Biochemist: This site on a bacterial glyoxalase mixes greasy side chains with charged ones and exposed backbone. How does an antibody cover the former without leaving the latter short of hydrogen bonds?

The target sequence is MPPDSAAPRRAPSARASTEFLGFEHVQIVIPDGEERRAREFYVDVLGFTEIVRPESLGGTGGGWFRNGAVQLHLGAARDFHPASKAHPAWIVPDLADLVARCETAGRTIESAVPLPGFERVHVYDPFGNRLELMERTA

The starting Fv is VH: EVQLQQSGPDLVKPGASVKISCKTSGYIFTSYNLHWVKQSHGKSLEWIGGILTIFGIASYNQKFKDKATMTVDKSSSTGYMELRSLTSEDSAVYYCTRTEITEDGSPTLDYWGQGTLVTVSS VL: DIQMTQTTSSLSASLGDRVTITCSASQGINYFLNWYQQKPDGTVKLLIYYTSKLQSGVPSRFSGSGSGTDYSLTISNLEPEDIATYYCQQSLEYPYTFGGGTKLEIK

The two are predicted to dock like this:
């Protein structure tokens, strides 16, 4: 490989000391062509707001969304398999109200074994992807 | 052991109400939903609804929303379903059952009560 | 609502036979399919969840398969205690819905 006259590559730190600063986003996969049903849930029920996806990324389908500090990307896939085990867990200020909204929308909602410091439930989106919704108790 | 113990059979008159109990034991009541299922004689199973035991929030099959009312009593780990304005079409066996989220993350009805026969007669 | 259909309402077989019971959904249910056994005394037990996973305590002669809208339950080496009615049920969304049931009888 021909050498480049660019500066040497930066050497890594000797120890793994990196602090992760948070999630920039989470991606959830949806079936290709189901964006309307996904918006009926993620926007109309969960209260996400659709945001602009940069044109420079190319591709079609899905969409980008935000609710407060949470950014959600919906990615469309032709060979869809639901993420019924892997899931995000979102902290919300009023779990009972959000659960009631999910119930009204006909979503499957399941109780969960308690975690210290939280009340929580699991909700399935229209495609079988699992979500965890939590509220701090202390 | 997980157990769902239902109240005994009821013979009731048309127009009356009946309240069926489902006493649970062997697990943390508020960690699992309860569901109710109807089976008319010789017929399939029909889902009536489910109740989030932690919040007492019920989801109903639209067919039964004007017929059934599900409630819970956390202090006794007991679920209830009241059927109102009974007719002969309400004569059936009624089951309570519990959901669990399986290892693959999907819901299932993993434990069932023994069933409660309700007979509506003149 | 998702409609679940078991076209075979009754099925007769001999001890030791391999039996397959089918179930179809009116739309894709993404593997959210459970099978239940109801004995003649009315007792209901979970057999199979998530299409193909065996519930604890269920004999390995029971198996499930399928995808999309089409699912099946197979019983290999039929035994006398398998006299029962078998129901499929989707758990993707409310209302949960059951198939019409398939009654299995021993010849």
């Amino acid at each position: 490989m021909p050498p480049d006259s660019a500066a040497p590559r930066r050497a890594p730190s000797a120890r793994a000391s990196t602090e992760f600063l948070g999630f920039e986003h989470v991606q959830i996969v949806i079936p290709d062509g189901e964006e309307r049903r996904a918006r009926e849930f993620y926007v109309d029920v969960l209260g996400f707001t659709e945001i602009v996806r940069p044109e420079s990324l190319g591709g079609t389908g899905g969409g980008w969304f935000r609710n407060g500090a949470v950014q959600l990307h919906l990615g469309a896939a032709r060979d869809f398999h639901p993420a019924s085990k892997a899931h995000p867990a979102w902290i919300v200020p009023d779990l009972a109200d959000l659960v009631a909204r999910c119930e009204t929308a006909g979503r499957t909602i399941e109780s969960a074994v308690p975690l210290p410091g939280f009340e929580r439930v699991h909700v399935y989106d229209p495609f079988g992807n699992r979500l965890e919704l939590m509220e701090r108790t202390a | 052991e997980v157990q769902l113990q239902q109240s005994g059979p009821d013979l009731v008159k048309p127009g009356a109400s009946v309240k069926i109990s489902c006493k649970t034991s062997g697990y943390i009541f508020t960690s699992y939903n309860l569901h109710w299922v109807k089976q008319s004689h010789g017929k399939s199973l029909e889902w009536i609804g489910g109740i989030l035991t932690i919040f007492g929030i019920a989801s109903y099959n639209q067919k039964f929303k004007d017929k059934a009312t599900m409630t819970v009593d956390k202090s006794s780990s007991t679920g209830y379903m009241e059927l109102r304005s009974l007719t002969s079409e309400d004569s059936a066996v009624y089951y309570c059952t519990r959901t669990e989220i399986t290892e693959d993350g999907s819901p299932t009805l993993d434990y069932w009560g023994q069933g409660t026969l309700v007979t509506v007669s003149s | 609502d998702i409609q679940m259909t078991q076209t075979t309402s009754s099925l007769s077989a001999s001890l030791g036979d391999r039996v397959t019971i089918t179930c179809s959904a009116s739309q894709g249910i993404n593997y959210f399919l459970n099978w239940y056994q109801q004995k003649p005394d009315g007792t209901v037990k979970l057999l199979i969840y998530y299409t193909s996973k065996l519930q604890s305590g269920v004999p390995s002669r029971f198996s499930g398969s399928g995808s999309g809208t089409d699912y099946s339950l197979t019983i290999s080496n039929l035994e006398p205690e398998d006299i029962a009615t078998y129901y499929c049920q989707q758990s993707l969304e409310y209302p949960y819905t059951f198939g019409g049931g398939t009654k299995l009888e021993i010849k």

Structural biologist: That is the problem for each mutant, judged against the parent sequence, meaning the best design so far. The structures, and every verdict on whether binding rises, falls or holds, are computed rather than measured. H: and L: mark the antibody's heavy and light chains, each numbered sequentially; residues without a prefix are the target's.

Biochemist: What happens with H:I101T/H:E103P/L:N30Y?

Structural biologist: Predicted binding is stronger, and all three mutations are carried forward. In CDR-L1, tyrosine gives up asparagine's hydrogen bond to the F127 backbone but lies against P31, F80, P82 and F127, a plausible home for a ring. In CDR-H3, both new residues only graze the target, losing contacts with E110, H122 and K85, while H:T102 gains a backbone hydrogen bond to R130. No single mutation can claim the credit.

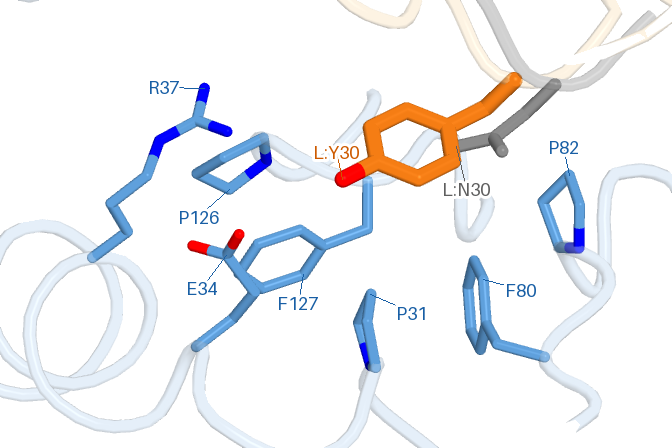
L:N30Y near P31, F80, P82 and F127, with the old side chain gray, the new one orange and target residues blue. Dashes in these pictures mark polar contacts in a single prediction; the text goes by what most predictions agree on, which may be fewer bonds.

Biochemist: And L:Y30F/L:L92V?

Structural biologist: Predicted affinity decreases sharply. One mutation removes a hydroxyl; the other shortens the CDR-L3 leucine whose backbone bonds to T108. The complex cannot be modelled reliably, so there are no new contacts to explain why.

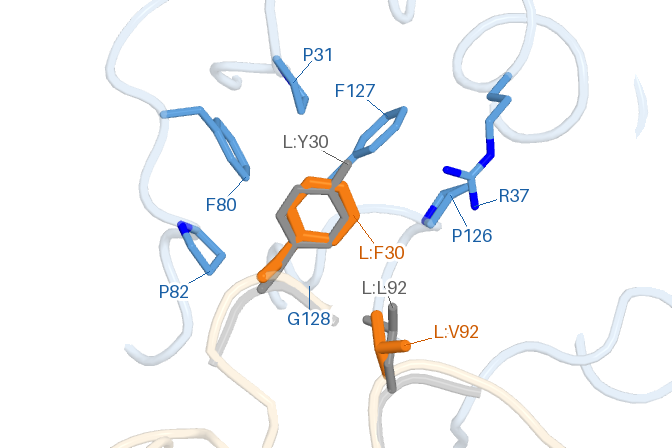
L:Y30F/L:L92V with P31, F80, P82, F127 and G128.

Biochemist: How does H:T53P/H:T99S fare?

Structural biologist: It is predicted to improve binding and becomes the parent sequence. H:T99 merely rests against E110, whereas serine hydrogen-bonds to it, perhaps because its hydroxyl turns more freely, although H:N33 loses its own bond to E110. The CDR-H2 proline only brushes S111, but nearby H:I57 now reaches V99. Either mutation could be responsible.

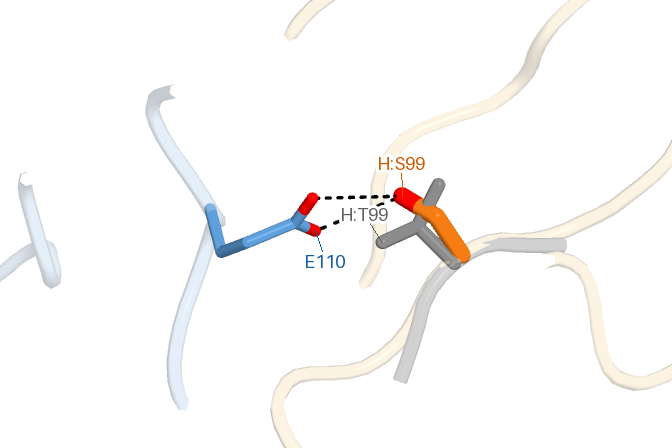
H:T99S beside E110.

Biochemist: What about H:S31K/L:Y30V?

Structural biologist: Predicted binding is much weaker. The CDR-H1 lysine keeps serine's contact with V113 and adds P114. Valine, however, retains only P82 from the tyrosine's patch, so I suspect it is too short to cover that surface.

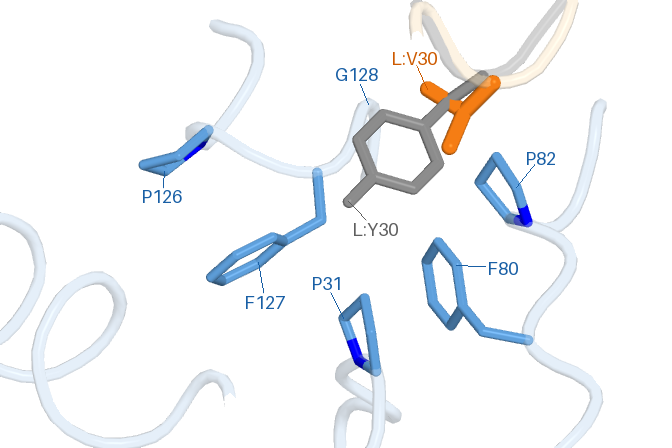
L:Y30V with P31, F80, P82 and F127.

Biochemist: And L:Y30G/L:Y50V?

Structural biologist: Predicted binding is reduced. Glycine abandons the patch around F80, and the CDR-L2 valine loses tyrosine's contact with S84. The heavy chain gains some contacts and loses others, apparently without making up for two missing rings.

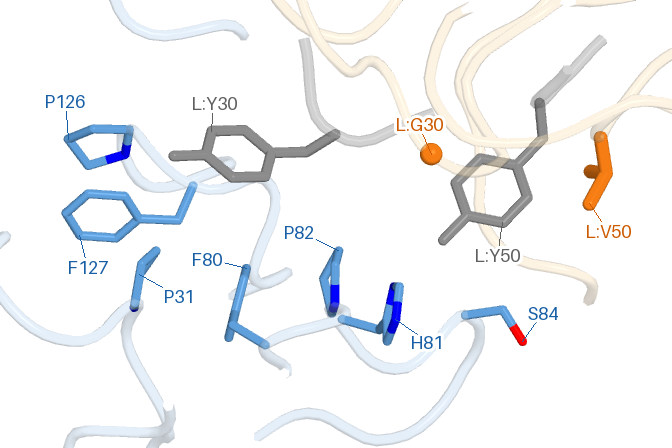
L:Y30G/L:Y50V with P31, F80, P82, S84 and F127.

Biochemist: What does L:Y30V/L:F32W/L:Y94F do?

Structural biologist: It is predicted to impair binding severely. Valine reaches only H81 and P82, and tryptophan keeps Y124 but loses G128. L:Y94 lies along G106, R107 and T108 and bonds to the backbones of G106 and I109; phenylalanine, lacking the hydroxyl, engages only T108. Any of these losses might matter.

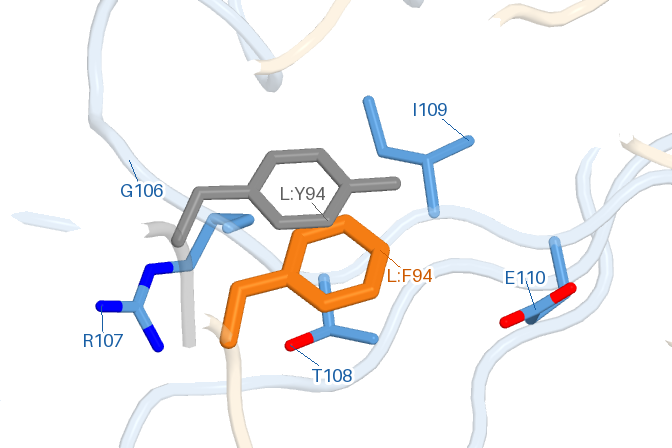
L:Y94F beside G106, R107, T108 and I109.

Biochemist: How about H:L52I/L:Y96W?

Structural biologist: Predicted affinity increases, so both join the parent sequence. Isoleucine sits against I109 as leucine does. In CDR-L3, tryptophan stays against T108 and swaps tyrosine's hydrogen bond to E110 for one to T108. Meanwhile H:F55 gains V99, and H:I57 gains A100 and E103. CDR-H2 may be settling better onto that helix, though the mutations' effects cannot be separated.

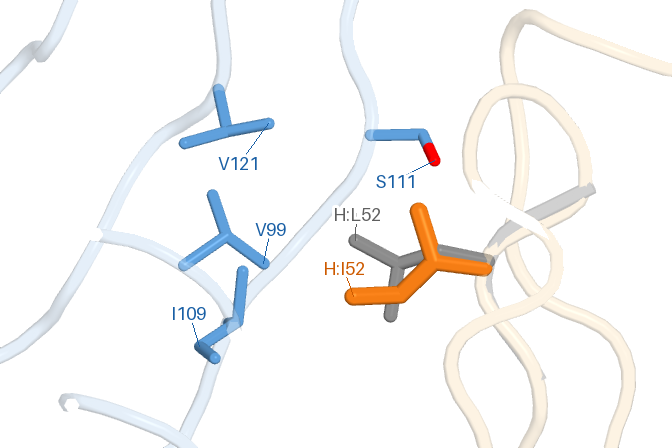
H:L52I among V99, I109, S111 and V121.

Biochemist: And H:I52N/H:P53Q/L:Y50N?

Structural biologist: This mutant is inferior by the score. H:N52 trades nonpolar contact with I109 for a hydrogen bond to S111, which H:Q53 skims just as proline does. L:N50 loses the tyrosine's hold on H81 and S84, and H:F55 moves from V99 to E119. The small amides seem poor substitutes for that packing.

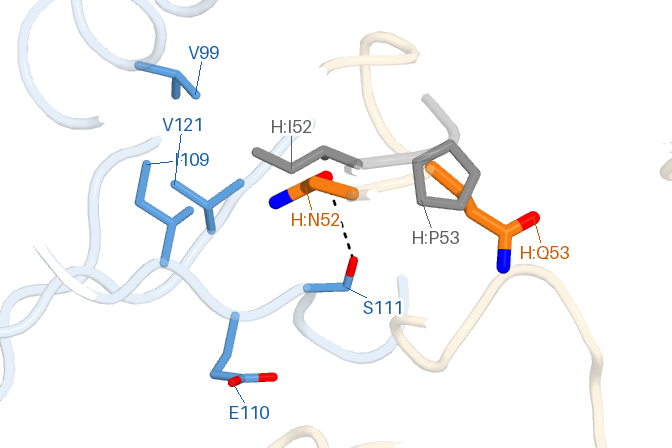
H:I52N/H:P53Q with V99, I109 and S111.

Biochemist: What comes of H:P103L/L:Y30F?

Structural biologist: Predicted binding is essentially unchanged, and the parent sequence stays. Leucine, like proline, only skirts K85 and R130. Phenylalanine covers P31, F80 and F127 as tyrosine does, plus P82, so the hydroxyl looks dispensable. That casts suspicion on L:L92V in the earlier pairing, although the background differs.

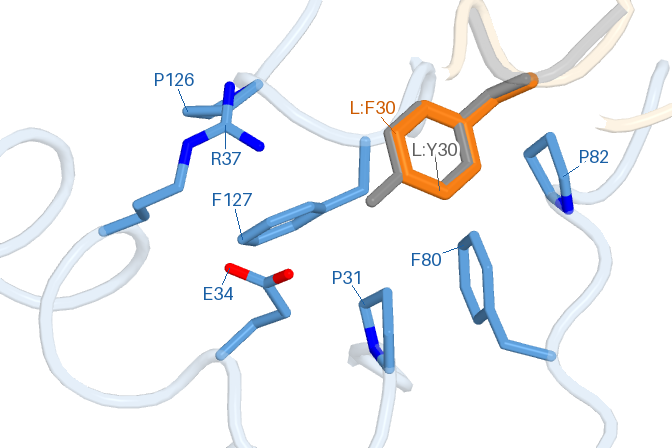
L:Y30F against P31, F80, P82 and F127.

Biochemist: What about H:Y32A/H:N33F?

Structural biologist: Predicted binding is weaker. H:32 hardly meets S111 as either residue. H:N33, though, hydrogen-bonds to S111 and to the backbones of I109 and S111. A phenyl ring cannot replace those bonds and makes only glancing contact, which is the likelier cost.

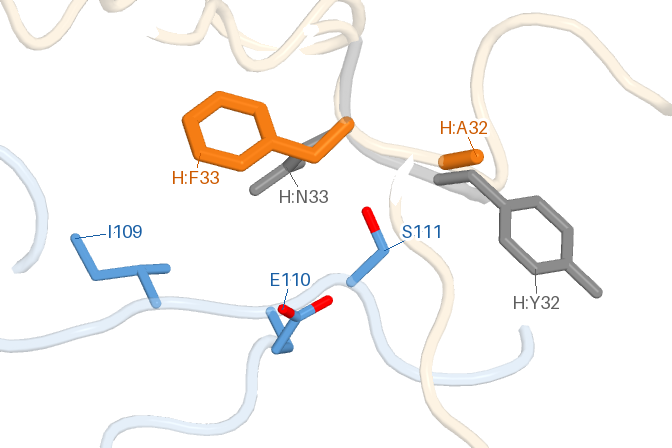
H:Y32A/H:N33F beside I109, E110 and S111.

Biochemist: And H:S106R/L:F32R/L:L92A?

Structural biologist: Predicted affinity decreases steeply. In CDR-H3, arginine adds hydrogen bonds to S84 and the P82 backbone where serine has no lasting contact. But L:R32 gives up Y124 and, despite bonding to the P126 backbone, brings positive charge close to R107, which probably repels it. L:A92 also loses the backbone bond to T108.

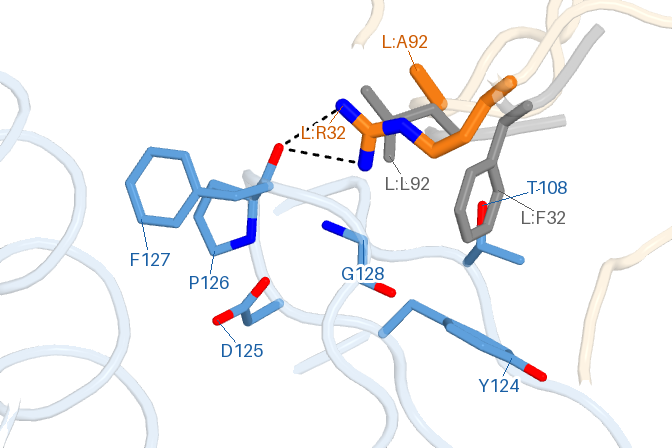
L:F32R/L:L92A with T108, Y124, P126, F127 and G128.

Biochemist: How does L:F32W/L:L92Y compare?

Structural biologist: It is far inferior by the score. Tryptophan keeps phenylalanine's contacts with Y124 and G128. Tyrosine engages F127, including a bond to its backbone, but forfeits the one to T108, and H:S59 lets go of E103. Two larger rings may shift how the antibody sits.

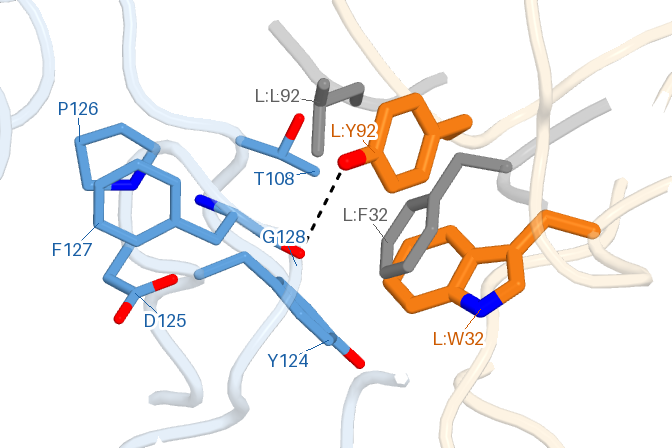
L:F32W/L:L92Y with T108, Y124, F127 and G128.

Biochemist: What happens with H:P103E/L:Y30I/L:E93Q?

Structural biologist: Predicted binding is greatly reduced. Restoring H:E103 leaves only faint contact with K85 and R130. L:I30 reaches F80, P82 and F127 but misses P31. In CDR-L3, glutamine turns the salt bridge with R107 into a hydrogen bond. Losing both a ring and a charge pair plausibly contributes.

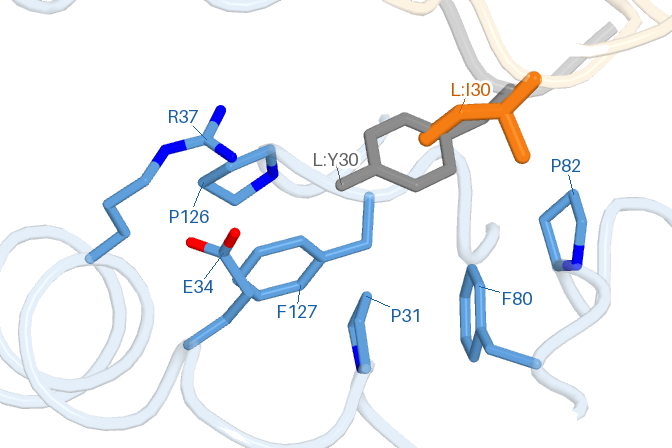
L:Y30I near P31, F80, P82 and F127.

Biochemist: And H:D104A/L:F32W?

Structural biologist: The pair is predicted to impair binding heavily. Alanine loses aspartate's backbone bond to S84, and H:T101 comes away from E110 and H122, perhaps because CDR-H3 shifts. Tryptophan still meets Y124 and G128, so its own contacts explain little, yet every mutant carrying it is far inferior by the score.

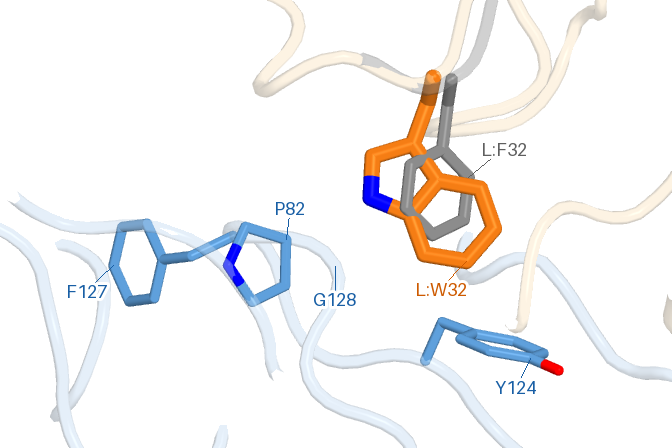
L:F32W beside Y124 and G128.

Biochemist: What about L:Y30N/L:E93Q?

Structural biologist: Predicted affinity decreases. Asparagine recovers its bond to the F127 backbone and touches F80 and P82, but misses P31. Glutamine again gives R107 a hydrogen bond in place of a salt bridge. The drop is milder than with H:P103E/L:Y30I/L:E93Q, suggesting that L:E93Q alone does not explain that larger one.

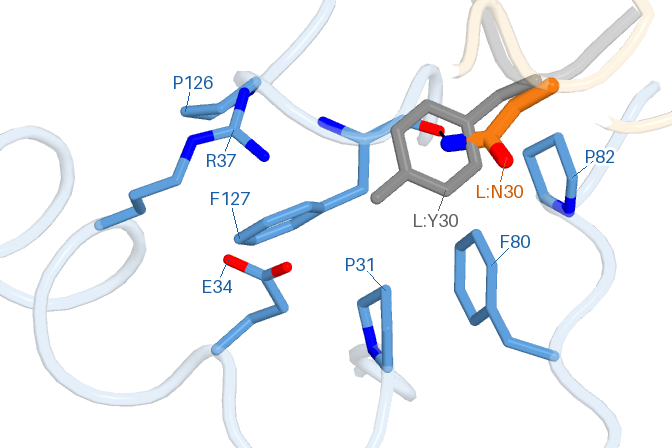
L:Y30N near P31, F80, P82 and F127.

Biochemist: Which design comes out best overall?

Structural biologist: The one carrying H:L52I/H:T53P/H:T99S/H:I101T/H:E103P/L:N30Y/L:Y96W. Its interface is confidently modelled, and predicted binding is much stronger than at the start.

Its sequence is VH: EVQLQQSGPDLVKPGASVKISCKTSGYIFTSYNLHWVKQSHGKSLEWIGGIIPIFGIASYNQKFKDKATMTVDKSSSTGYMELRSLTSEDSAVYYCTRSETTPDGSPTLDYWGQGTLVTVSS VL: DIQMTQTTSSLSASLGDRVTITCSASQGIYYFLNWYQQKPDGTVKLLIYYTSKLQSGVPSRFSGSGSGTDYSLTISNLEPEDIATYYCQQSLEYPWTFGGGTKLEIK

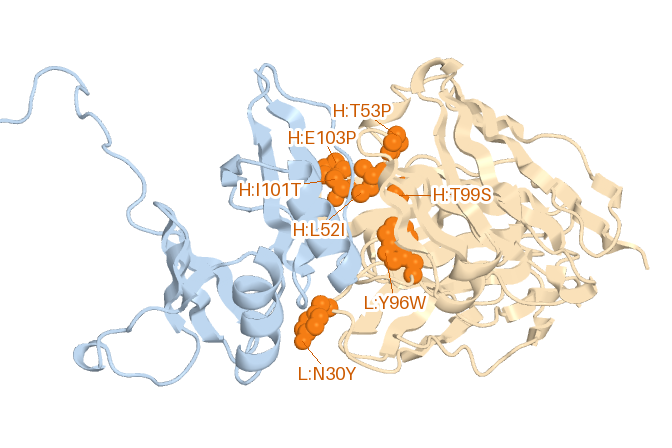
The whole final complex, with the target pale blue, the binder pale orange and side chains that differ from the start as orange spheres.

Biochemist: So what does this target want from a binder?

Structural biologist: The predictions favor nonpolar cover beside well-placed polar groups, with the caution that every mutation comes in company. In the light chain, that means tyrosine or phenylalanine at L:30 over P31, F80 and F127, phenylalanine at L:32 against Y124, and tyrosine at L:50 by H81 and S84. CDR-L3 holds the loop from G106 to I109 through L:L92, L:Y94 and L:W96, with an acid at L:93 for R107.

In the heavy chain, they favor an amide at H:33 for I109 and S111, a small hydroxyl at H:99 for E110, and a branched hydrocarbon at H:52 against I109. H:F55 and H:I57 cover the helix around V99, H:D104 holds S84, and H:103 appears to accept proline or leucine.

They argue against nonaromatic residues at L:30, smaller ones at L:50, tryptophan or positive charge at L:32, a ring at H:33, and replacing L:L92 or neutralizing L:E93. A new hydrogen bond seldom seems to repay lost packing here.